The target is a helix-turn-helix transcriptional regulator from Bacillales: AALYNEGREKERDPLRIHVRLKEVLKERNISQKELAEMTNIRPAAISELANNLRTTINREHVERIAEVLGI

The starting binder is a 116-residue nanobody (VHH): EVQLVESGGGQVETGGSLRLSCQASGSVDSIRVMAWFRQRPGKEREFVATIFMREDLITYGSSVKGRFTISRDNAKSTVYLQMNSLKPEDTAVYYCYARLLYGESWGQGTQVTVSS

Predicted starting complex, target first:
Amino acid sequence: AALYNEGREKERDPLRIHVRLKEVLKERNISQKELAEMTNIRPAAISELANNLRTTINREHVERIAEVLGI
Amino acid sequence: EVQLVESGGGQVETGGSLRLSCQASGSVDSIRVMAWFRQRPGKEREFVATIFMREDLITYGSSVKGRFTISRDNAKSTVYLQMNSLKPEDTAVYYCYARLLYGESWGQGTQVTVSS
Repeated sequence: AALYNEGREKERDPLRIHVRLKEVLKERNISQKELAEMTNIRPAAISELANNLRTTINREHVERIAEVLGI
Repeated sequence: EVQLVESGGGQVETGGSLRLSCQASGSVDSIRVMAWFRQRPGKEREFVATIFMREDLITYGSSVKGRFTISRDNAKSTVYLQMNSLKPEDTAVYYCYARLLYGESWGQGTQVTVSS
């Protein structure tokens, strides 16, 4: 438990999800529009995340995306 | 592994209602998200509704919001889709979907036909 801060775990790393989002959407055959609807996230926010064009990351949004995509 | 079995499809007149059921079996505790999708004749798959099993968050596709309701009965490991105010445009094969901790599962599909 005390070793969780060692940086070995990248399970919910926001930067990693940005890099992989377009790839995972393609692999799952899920459009950005579908992802936005399934997660109740604005389509613009999904697009910004997929194109790595954002300044801040909502943790709840990342968690919902991860659950829908299984990442 | 999770198996999904849909039921409740059939034919109904415009303005009518149907209730679809999707019963899950197997490793059901691994299910994180359940959803309904549909494929209308000649169209690509369309998102209908989602329920996040841990958060109990529910979302709907824009074409069905206000008319369809997703719900669940955990004791029966079943998710429902109550479809009201049906239109001919709702005619489709409806598929139950589950996202698991690892992997996914799809039902076999159930036909819904809405006549004018």

The site on the target takes in helical residues Arg28, Glu34, Glu37 to Thr39, Glu63, Arg64 and Glu67 to Leu69, along with loop residues Asn29, Ile30, Asn40 and Gly70. All substitutions are in the nanobody, which is numbered sequentially rather than by an antibody scheme. Every structure and change in binding here comes from computation, not measurement.

How does the mutant T50V+R99E compare with the starting design?

Prediction: A large loss, with no reliable binding pose. In the starting nanobody, Thr50 in CDR2 only grazes target Met38, while Arg99 in CDR3 hydrogen-bonds to the backbone of target Val68 and lies against Leu69 and Gly70. Glutamate might seem a better neighbor for target Arg28, but its side chain cannot donate that bond. Either substitution could be responsible.

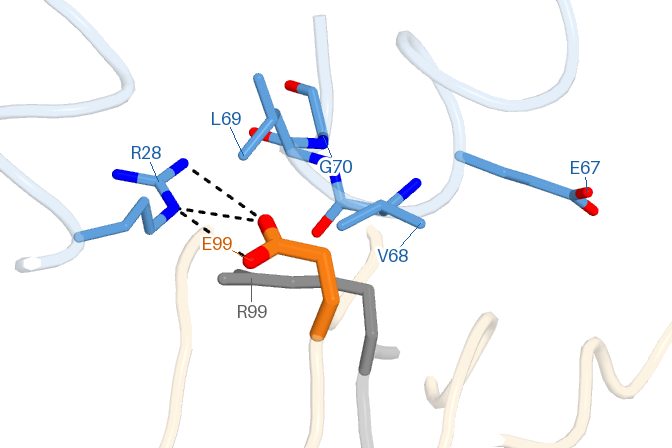
R99E is shown with target Arg28 and Glu67 to Gly70, the old side chain in gray, the new in orange and the target residues in blue. Each close-up shows one of several predicted models, with close polar atoms joined by dashes; the text counts only contacts that most of the models share.

What does R99L do on its own?

Prediction: Computed binding falls steeply, and the nanobody cannot be placed with confidence. Leucine removes the like charge near target Arg28, but gives up arginine's reach and polar tip. Hydrophobicity alone appears insufficient beside target Leu69 and Gly70.

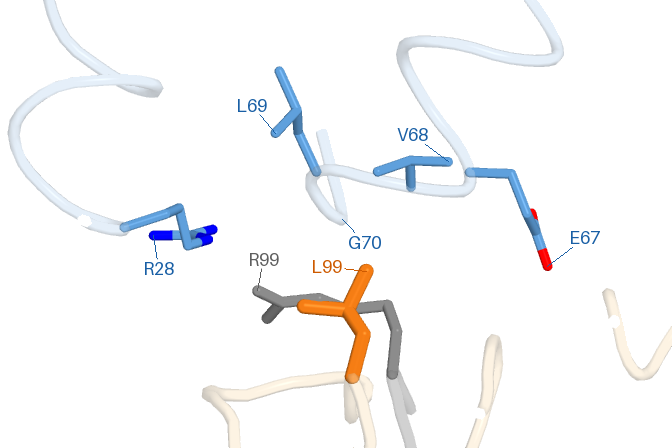
R99L is shown with target Arg28 and Glu67 to Gly70.

What follows from Y97R, also in CDR3?

Prediction: The effect is strongly negative, leaving the modelled pose uncertain. Tyr97 only brushes target Val68, so its contacts do not explain the loss. The ring may support the loop, or a charge may be poorly tolerated there.

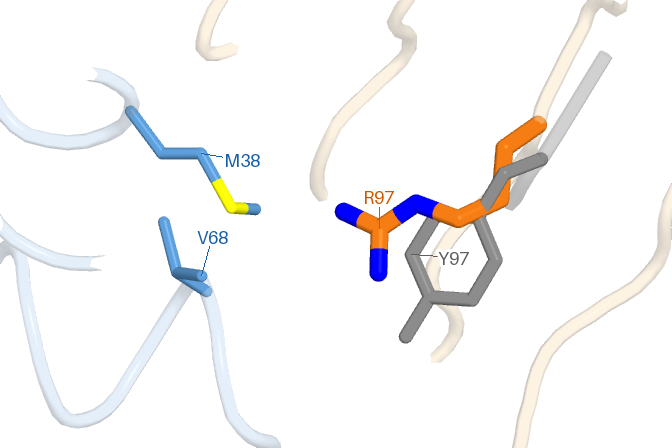
Y97R is shown with target Met38 and Val68.

How does T50Y+R99F fare?

Prediction: It scores far below the starting design and has no dependable pose. Tyrosine adds bulk beside target Met38, and phenylalanine cannot reproduce Arg99's hydrogen bond to the target backbone. Their effects cannot be separated.

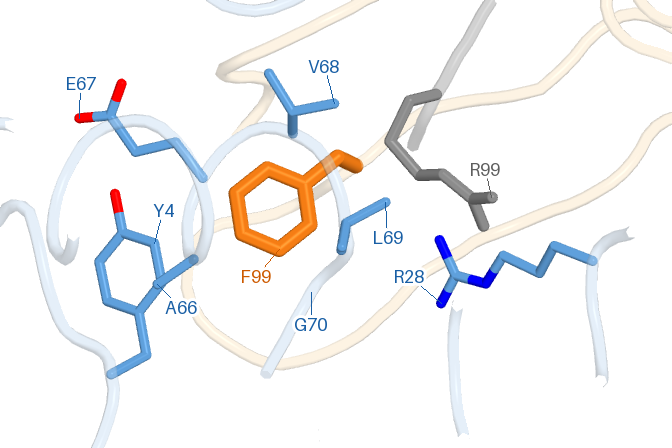
R99F is shown with target Tyr4, Arg28 and Ala66 to Gly70.

What is the effect of D29S+L100T?

Prediction: A gain, making this the best design so far, and both substitutions are carried forward. Neither position 29 in CDR1 nor position 100 in CDR3 holds a steady contact with the target, before or after. The contacts offer no explanation, though an effect on loop shape is possible.

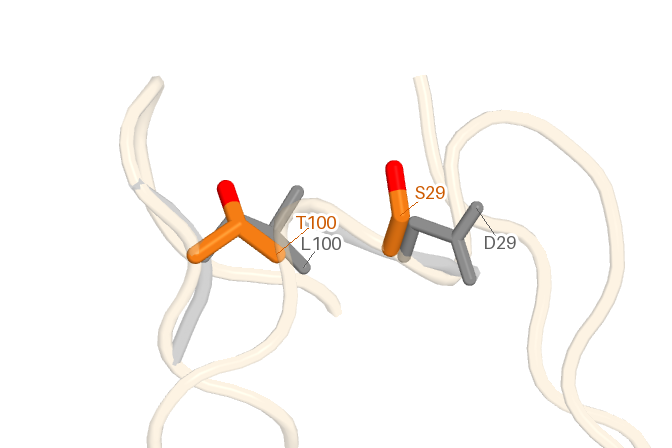
D29S and L100T are shown, with no target residue near enough to draw.

What happens with F52L+E55T in CDR2?

Prediction: Computed binding drops far below that of the best design so far, with no trustworthy pose. Phe52 sits against target Met38, Thr39, Arg64, Glu67 and Val68, a surface that leucine may cover less well. Threonine removes a negative charge near target Glu63 and Glu67, which makes the lost ring the likelier cause, although the pair does not prove it.

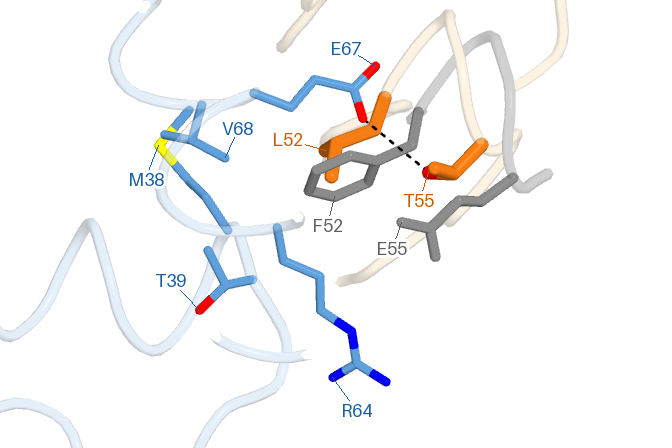
F52L+E55T is shown with target Met38, Thr39, Arg64, Glu67 and Val68.

How does V33L+E55H compare?

Prediction: The effect is negative. In CDR1, Val33 rests on target Glu67, whereas Leu33 meets target Val68. His55 lies against target Glu67 without glutamate's repulsion, but framework Arg45 loses its hydrogen bond to the backbone of target Asn29. The pair may shift how the nanobody sits.

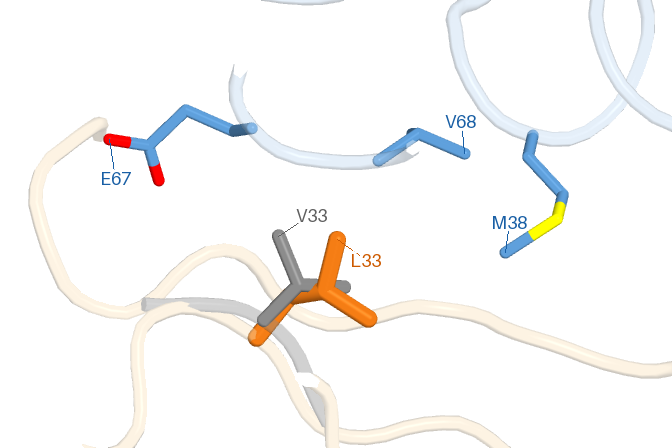
V33L is shown with target Met38, Glu67 and Val68.

What does F52H do?

Prediction: A large loss. His52 hydrogen-bonds to the backbone of target Met38 but gives up all of phenylalanine's packing. Nanobody Val33 gains contact with target Val68, and Glu55 forms a salt bridge with target Arg64, without making up the difference. Broad nonpolar contact seems to matter more here than an added polar bond.

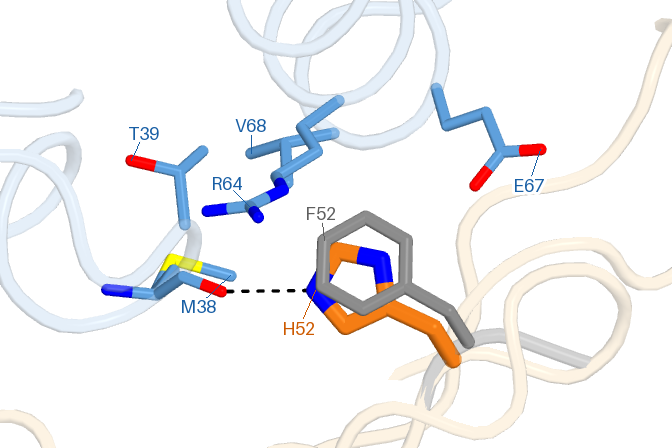
F52H is shown with target Met38, Thr39, Arg64, Glu67 and Val68.

What follows from L57F in CDR2?

Prediction: Computed binding goes up, and L57F joins the best design so far. Leu57 touches target Arg64, and Phe57 keeps that contact while reaching target Asn40. In CDR1, Arg32 now meets target Glu67 and Val33 adds target Val68. The larger, flat side chain plausibly spans the gap between the target's loop and helix.

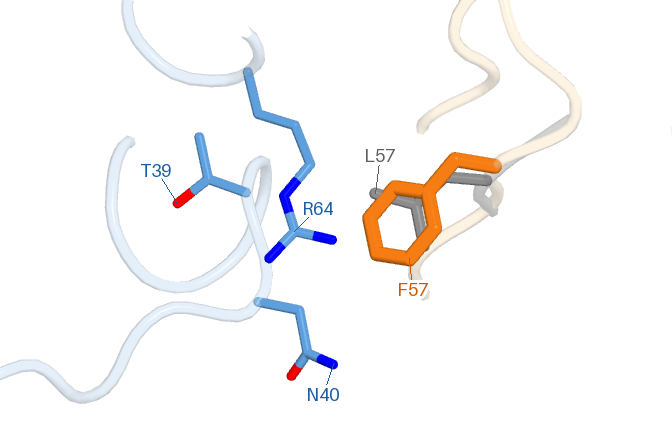
L57F is shown with target Thr39, Asn40 and Arg64.

How does F52M+R99H fare?

Prediction: This mutant scores far below the best design so far, and its placement is uncertain. Methionine replaces the ring lying on target Met38, Arg64, Glu67 and Val68 with a flexible chain. Histidine has less reach than arginine toward target Leu69 and Gly70. Either or both could matter.

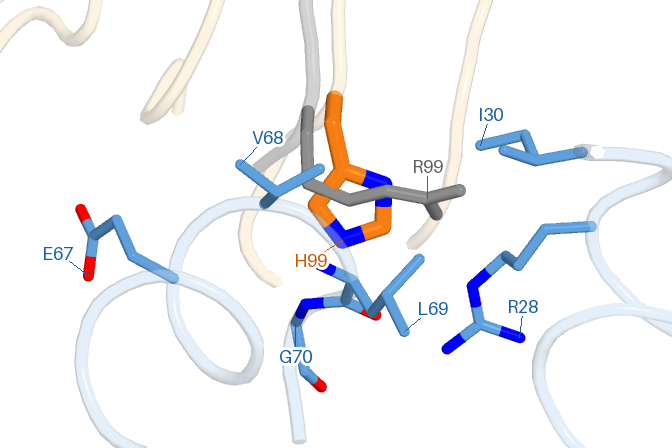
R99H is shown with target Arg28, Ile30 and Glu67 to Gly70.

What is the effect of T59K+R99K?

Prediction: Strongly negative, with no reliable pose. Thr59 in CDR2 hydrogen-bonds to the backbone of target Glu37 and Met38 and nestles against Met38 and Asn40, a close fit that a long lysine is unlikely to copy. Lys99 keeps arginine's charge but not its flat guanidinium group. Neither substitution is isolated here.

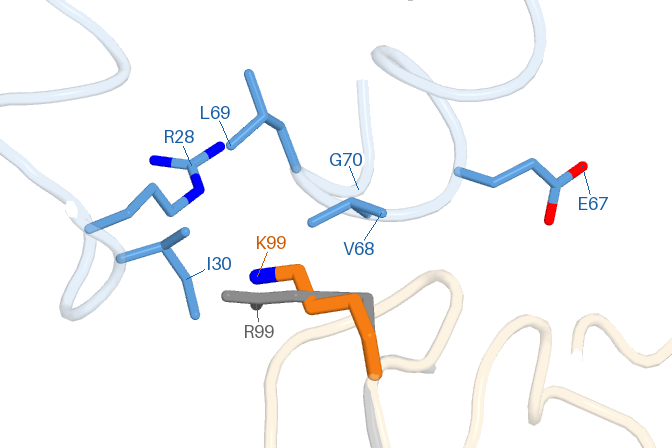
R99K is shown with target Arg28, Ile30 and Glu67 to Gly70.

What happens with T59M?

Prediction: Computed binding goes down. Met59 still touches target Met38 and Asn40, but the backbone hydrogen bonds disappear with the hydroxyl. Nanobody Thr50 gains contact with target Met38 as Phe52 loses it, and Phe57 adds target Thr39. The rearranged packing apparently cannot replace those bonds.

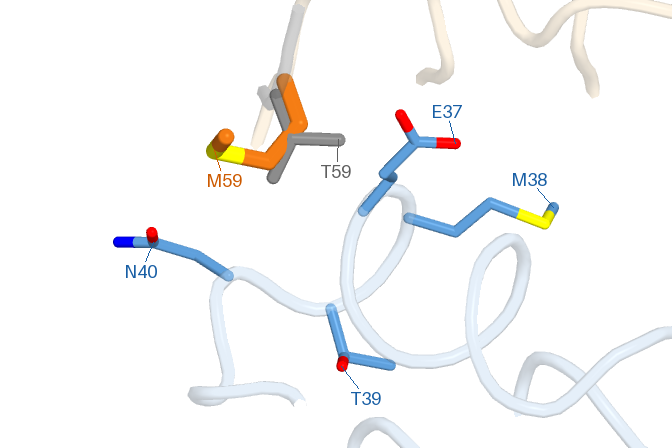
T59M is shown with target Glu37, Met38, Thr39 and Asn40.

What does R32M+F52W do?

Prediction: A large loss. Met32 rests on target Glu67 just as arginine does. Trp52 keeps contact with target Arg64, Glu67 and Val68 and adds a hydrogen bond to Glu67, but leaves Met38. Nanobody Phe57 parts from target Asn40, Glu55 moves away from target Glu63, and Arg99 loses its bond to the target's Val68 backbone. The bigger ring may push its neighbors out of place, though R32M could also contribute.

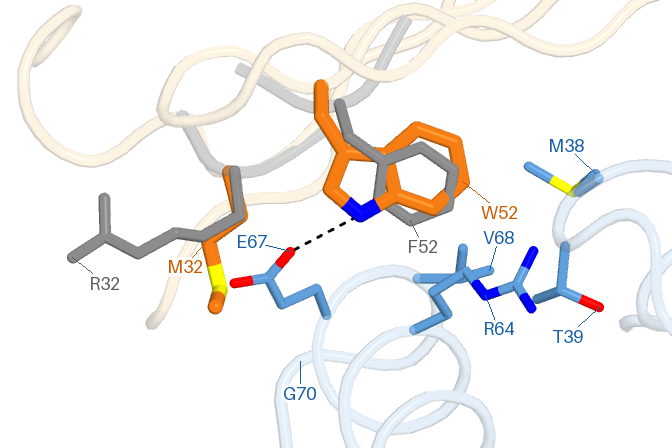
R32M+F52W is shown with target Met38, Thr39, Arg64, Glu67, Val68 and Gly70.

How does R99S compare?

Prediction: It scores below the best design so far. Ser99 hydrogen-bonds to the backbone of target Glu67 and Val68 and removes the like charge near Arg28, but no longer covers Leu69 and Gly70. Nanobody Thr50 and Tyr97 settle against target Met38, and Tyr97 also bonds to the target's Val68 backbone. These new contacts may explain why serine costs less than leucine, although the two are tried in different backgrounds.

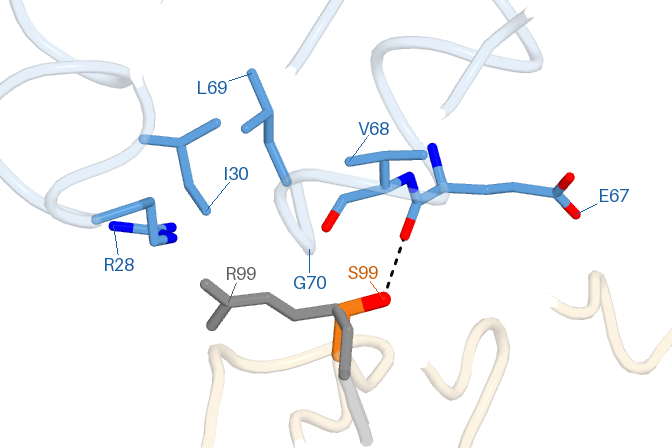
R99S is shown with target Arg28, Ile30 and Glu67 to Gly70.

What follows from V28I+E55I?

Prediction: The effect is positive, and both substitutions enter the best design so far. Position 28 in CDR1 has no lasting target contact with either side chain. Glu55 faces the like charge of target Glu63, whereas Ile55 lies against that residue. The gain comes even though Phe52 leaves target Met38 and Arg99 loses its bond to the target's Val68 backbone. Trading repulsion for packing is a plausible cause, but neither substitution is tested alone.

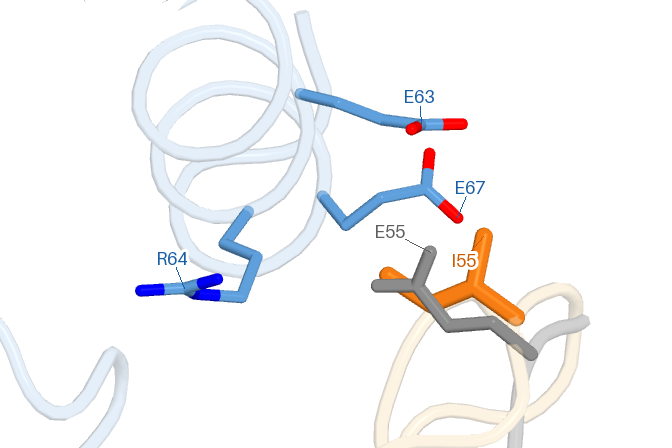
E55I is shown with target Glu63, Arg64 and Glu67.

How does V33N+R54L fare?

Prediction: Computed binding falls sharply, and no convincing pose emerges. Val33 contacts target Glu67 and Val68, while Arg54 in CDR2 forms a salt bridge with that same glutamate. The mutant makes the first position polar and removes the charge from the second, so both changes may weaken the hold on this helix.

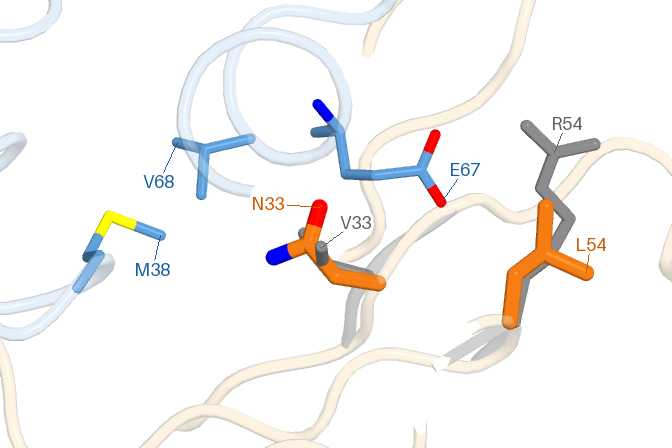
V33N+R54L is shown with target Met38, Glu67 and Val68, the mutant laid onto the earlier design's pose.

What is the effect of F52R+Y97L?

Prediction: A large loss, with the nanobody's position left in doubt. Arginine replaces the ring resting on target Arg64, Glu67 and Val68, and would bring a like charge near Arg64. Tyr97 only skims target Ile30 and Met38, yet the earlier Y97R result suggests that replacing it could matter too.

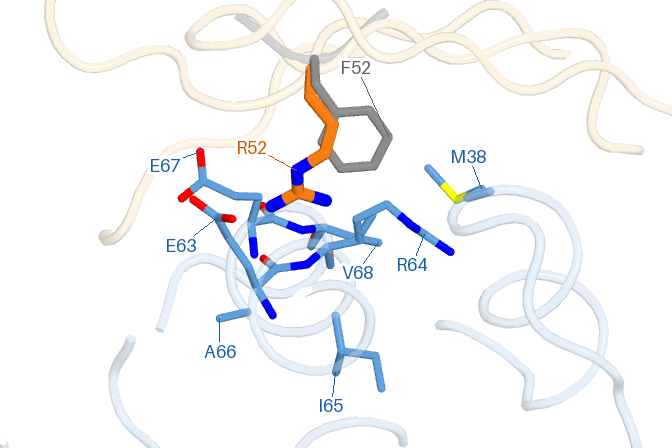
F52R is shown with target Met38 and Glu63 to Val68, the mutant laid onto the earlier design's pose.

What happens with R99K+L101W?

Prediction: The mutant scores far below the best design so far. Lys99 keeps arginine's contact with target Leu69 and Gly70 and its like charge near Arg28, but loses the packing that Arg99 now makes against Arg28. Leu101 grazes target Gly70, and Trp101 does little more, brushing Gly70 and Ile71. Nanobody Ile55 adds contact with target Arg64. These modest changes do not readily explain so large a loss.

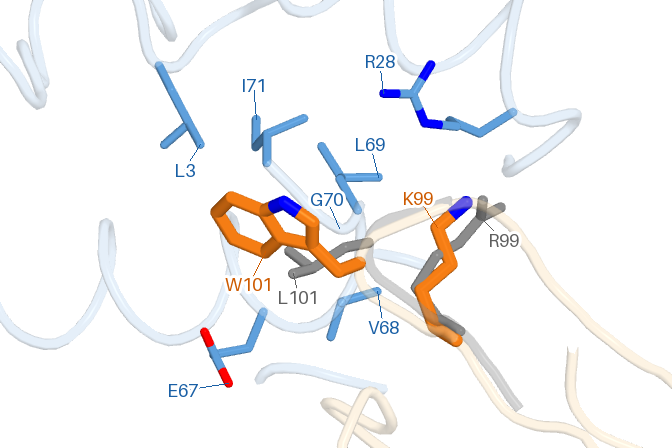
R99K+L101W is shown with target Leu3, Arg28 and Glu67 to Ile71.

How does T50Y+F52R compare?

Prediction: The effect is strongly negative, and the nanobody takes a different pose. Where Thr50 hardly reaches target Met38, Tyr50 lies against target Glu34 and Met38 and hydrogen-bonds to Glu37. Arg52 abandons phenylalanine's patch on target Arg64, Glu67 and Val68 for a salt bridge with target Glu34 and a bond to the Asn29 backbone. These contacts belong to another arrangement and apparently do not compensate for the original one.

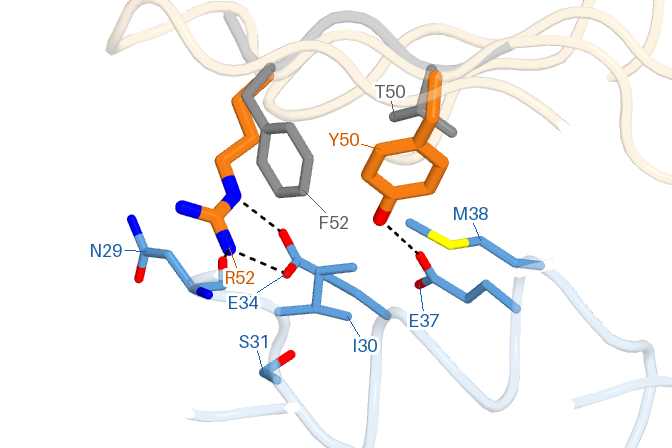
T50Y+F52R is shown with target Asn29 to Ser31, Glu34, Glu37 and Met38, the old binder laid onto the new pose.

The best design overall carries V28I+D29S+E55I+L57F+L100T, has a confidently modelled interface and scores far above the start in predicted binding: EVQLVESGGGQVETGGSLRLSCQASGSISSIRVMAWFRQRPGKEREFVATIFMRIDFITYGSSVKGRFTISRDNAKSTVYLQMNSLKPEDTAVYYCYARTLYGESWGQGTQVTVSS

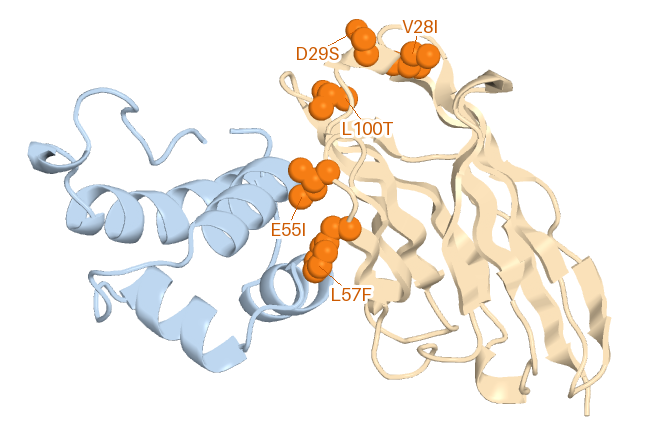
The final complex is shown with the target in pale blue, the nanobody in pale orange and the side chains that differ from the start as orange spheres.

Against this target, the predictions favor phenylalanine at nanobody position 52, lying on target Arg64, Glu67 and Val68, and arginine at 99, reaching target Leu69 and Gly70 despite the nearby Arg28. Every mutant that replaces either scores lower. Position 59 suits a small hydrogen-bonding threonine against the backbone of target Glu37 and Met38. Position 57 does better with an aromatic ring spanning target Asn40 and Arg64, and 55 appears to suit a nonpolar isoleucine beside target Glu63.

The predictions also favor keeping nanobody Tyr97, as well as Arg32, a compact Val33 and the salt-bridging Arg54 around target Glu67, although those three are changed only in paired substitutions. Framework Phe37, Arg45 and Phe47, never varied, cover the target's Asn29, Glu34, Edge residue Glu37 and Met38. The changes to avoid are those that resize the ring at 52, trade broad packing for an isolated polar bond, or remove the hydroxyl at 59.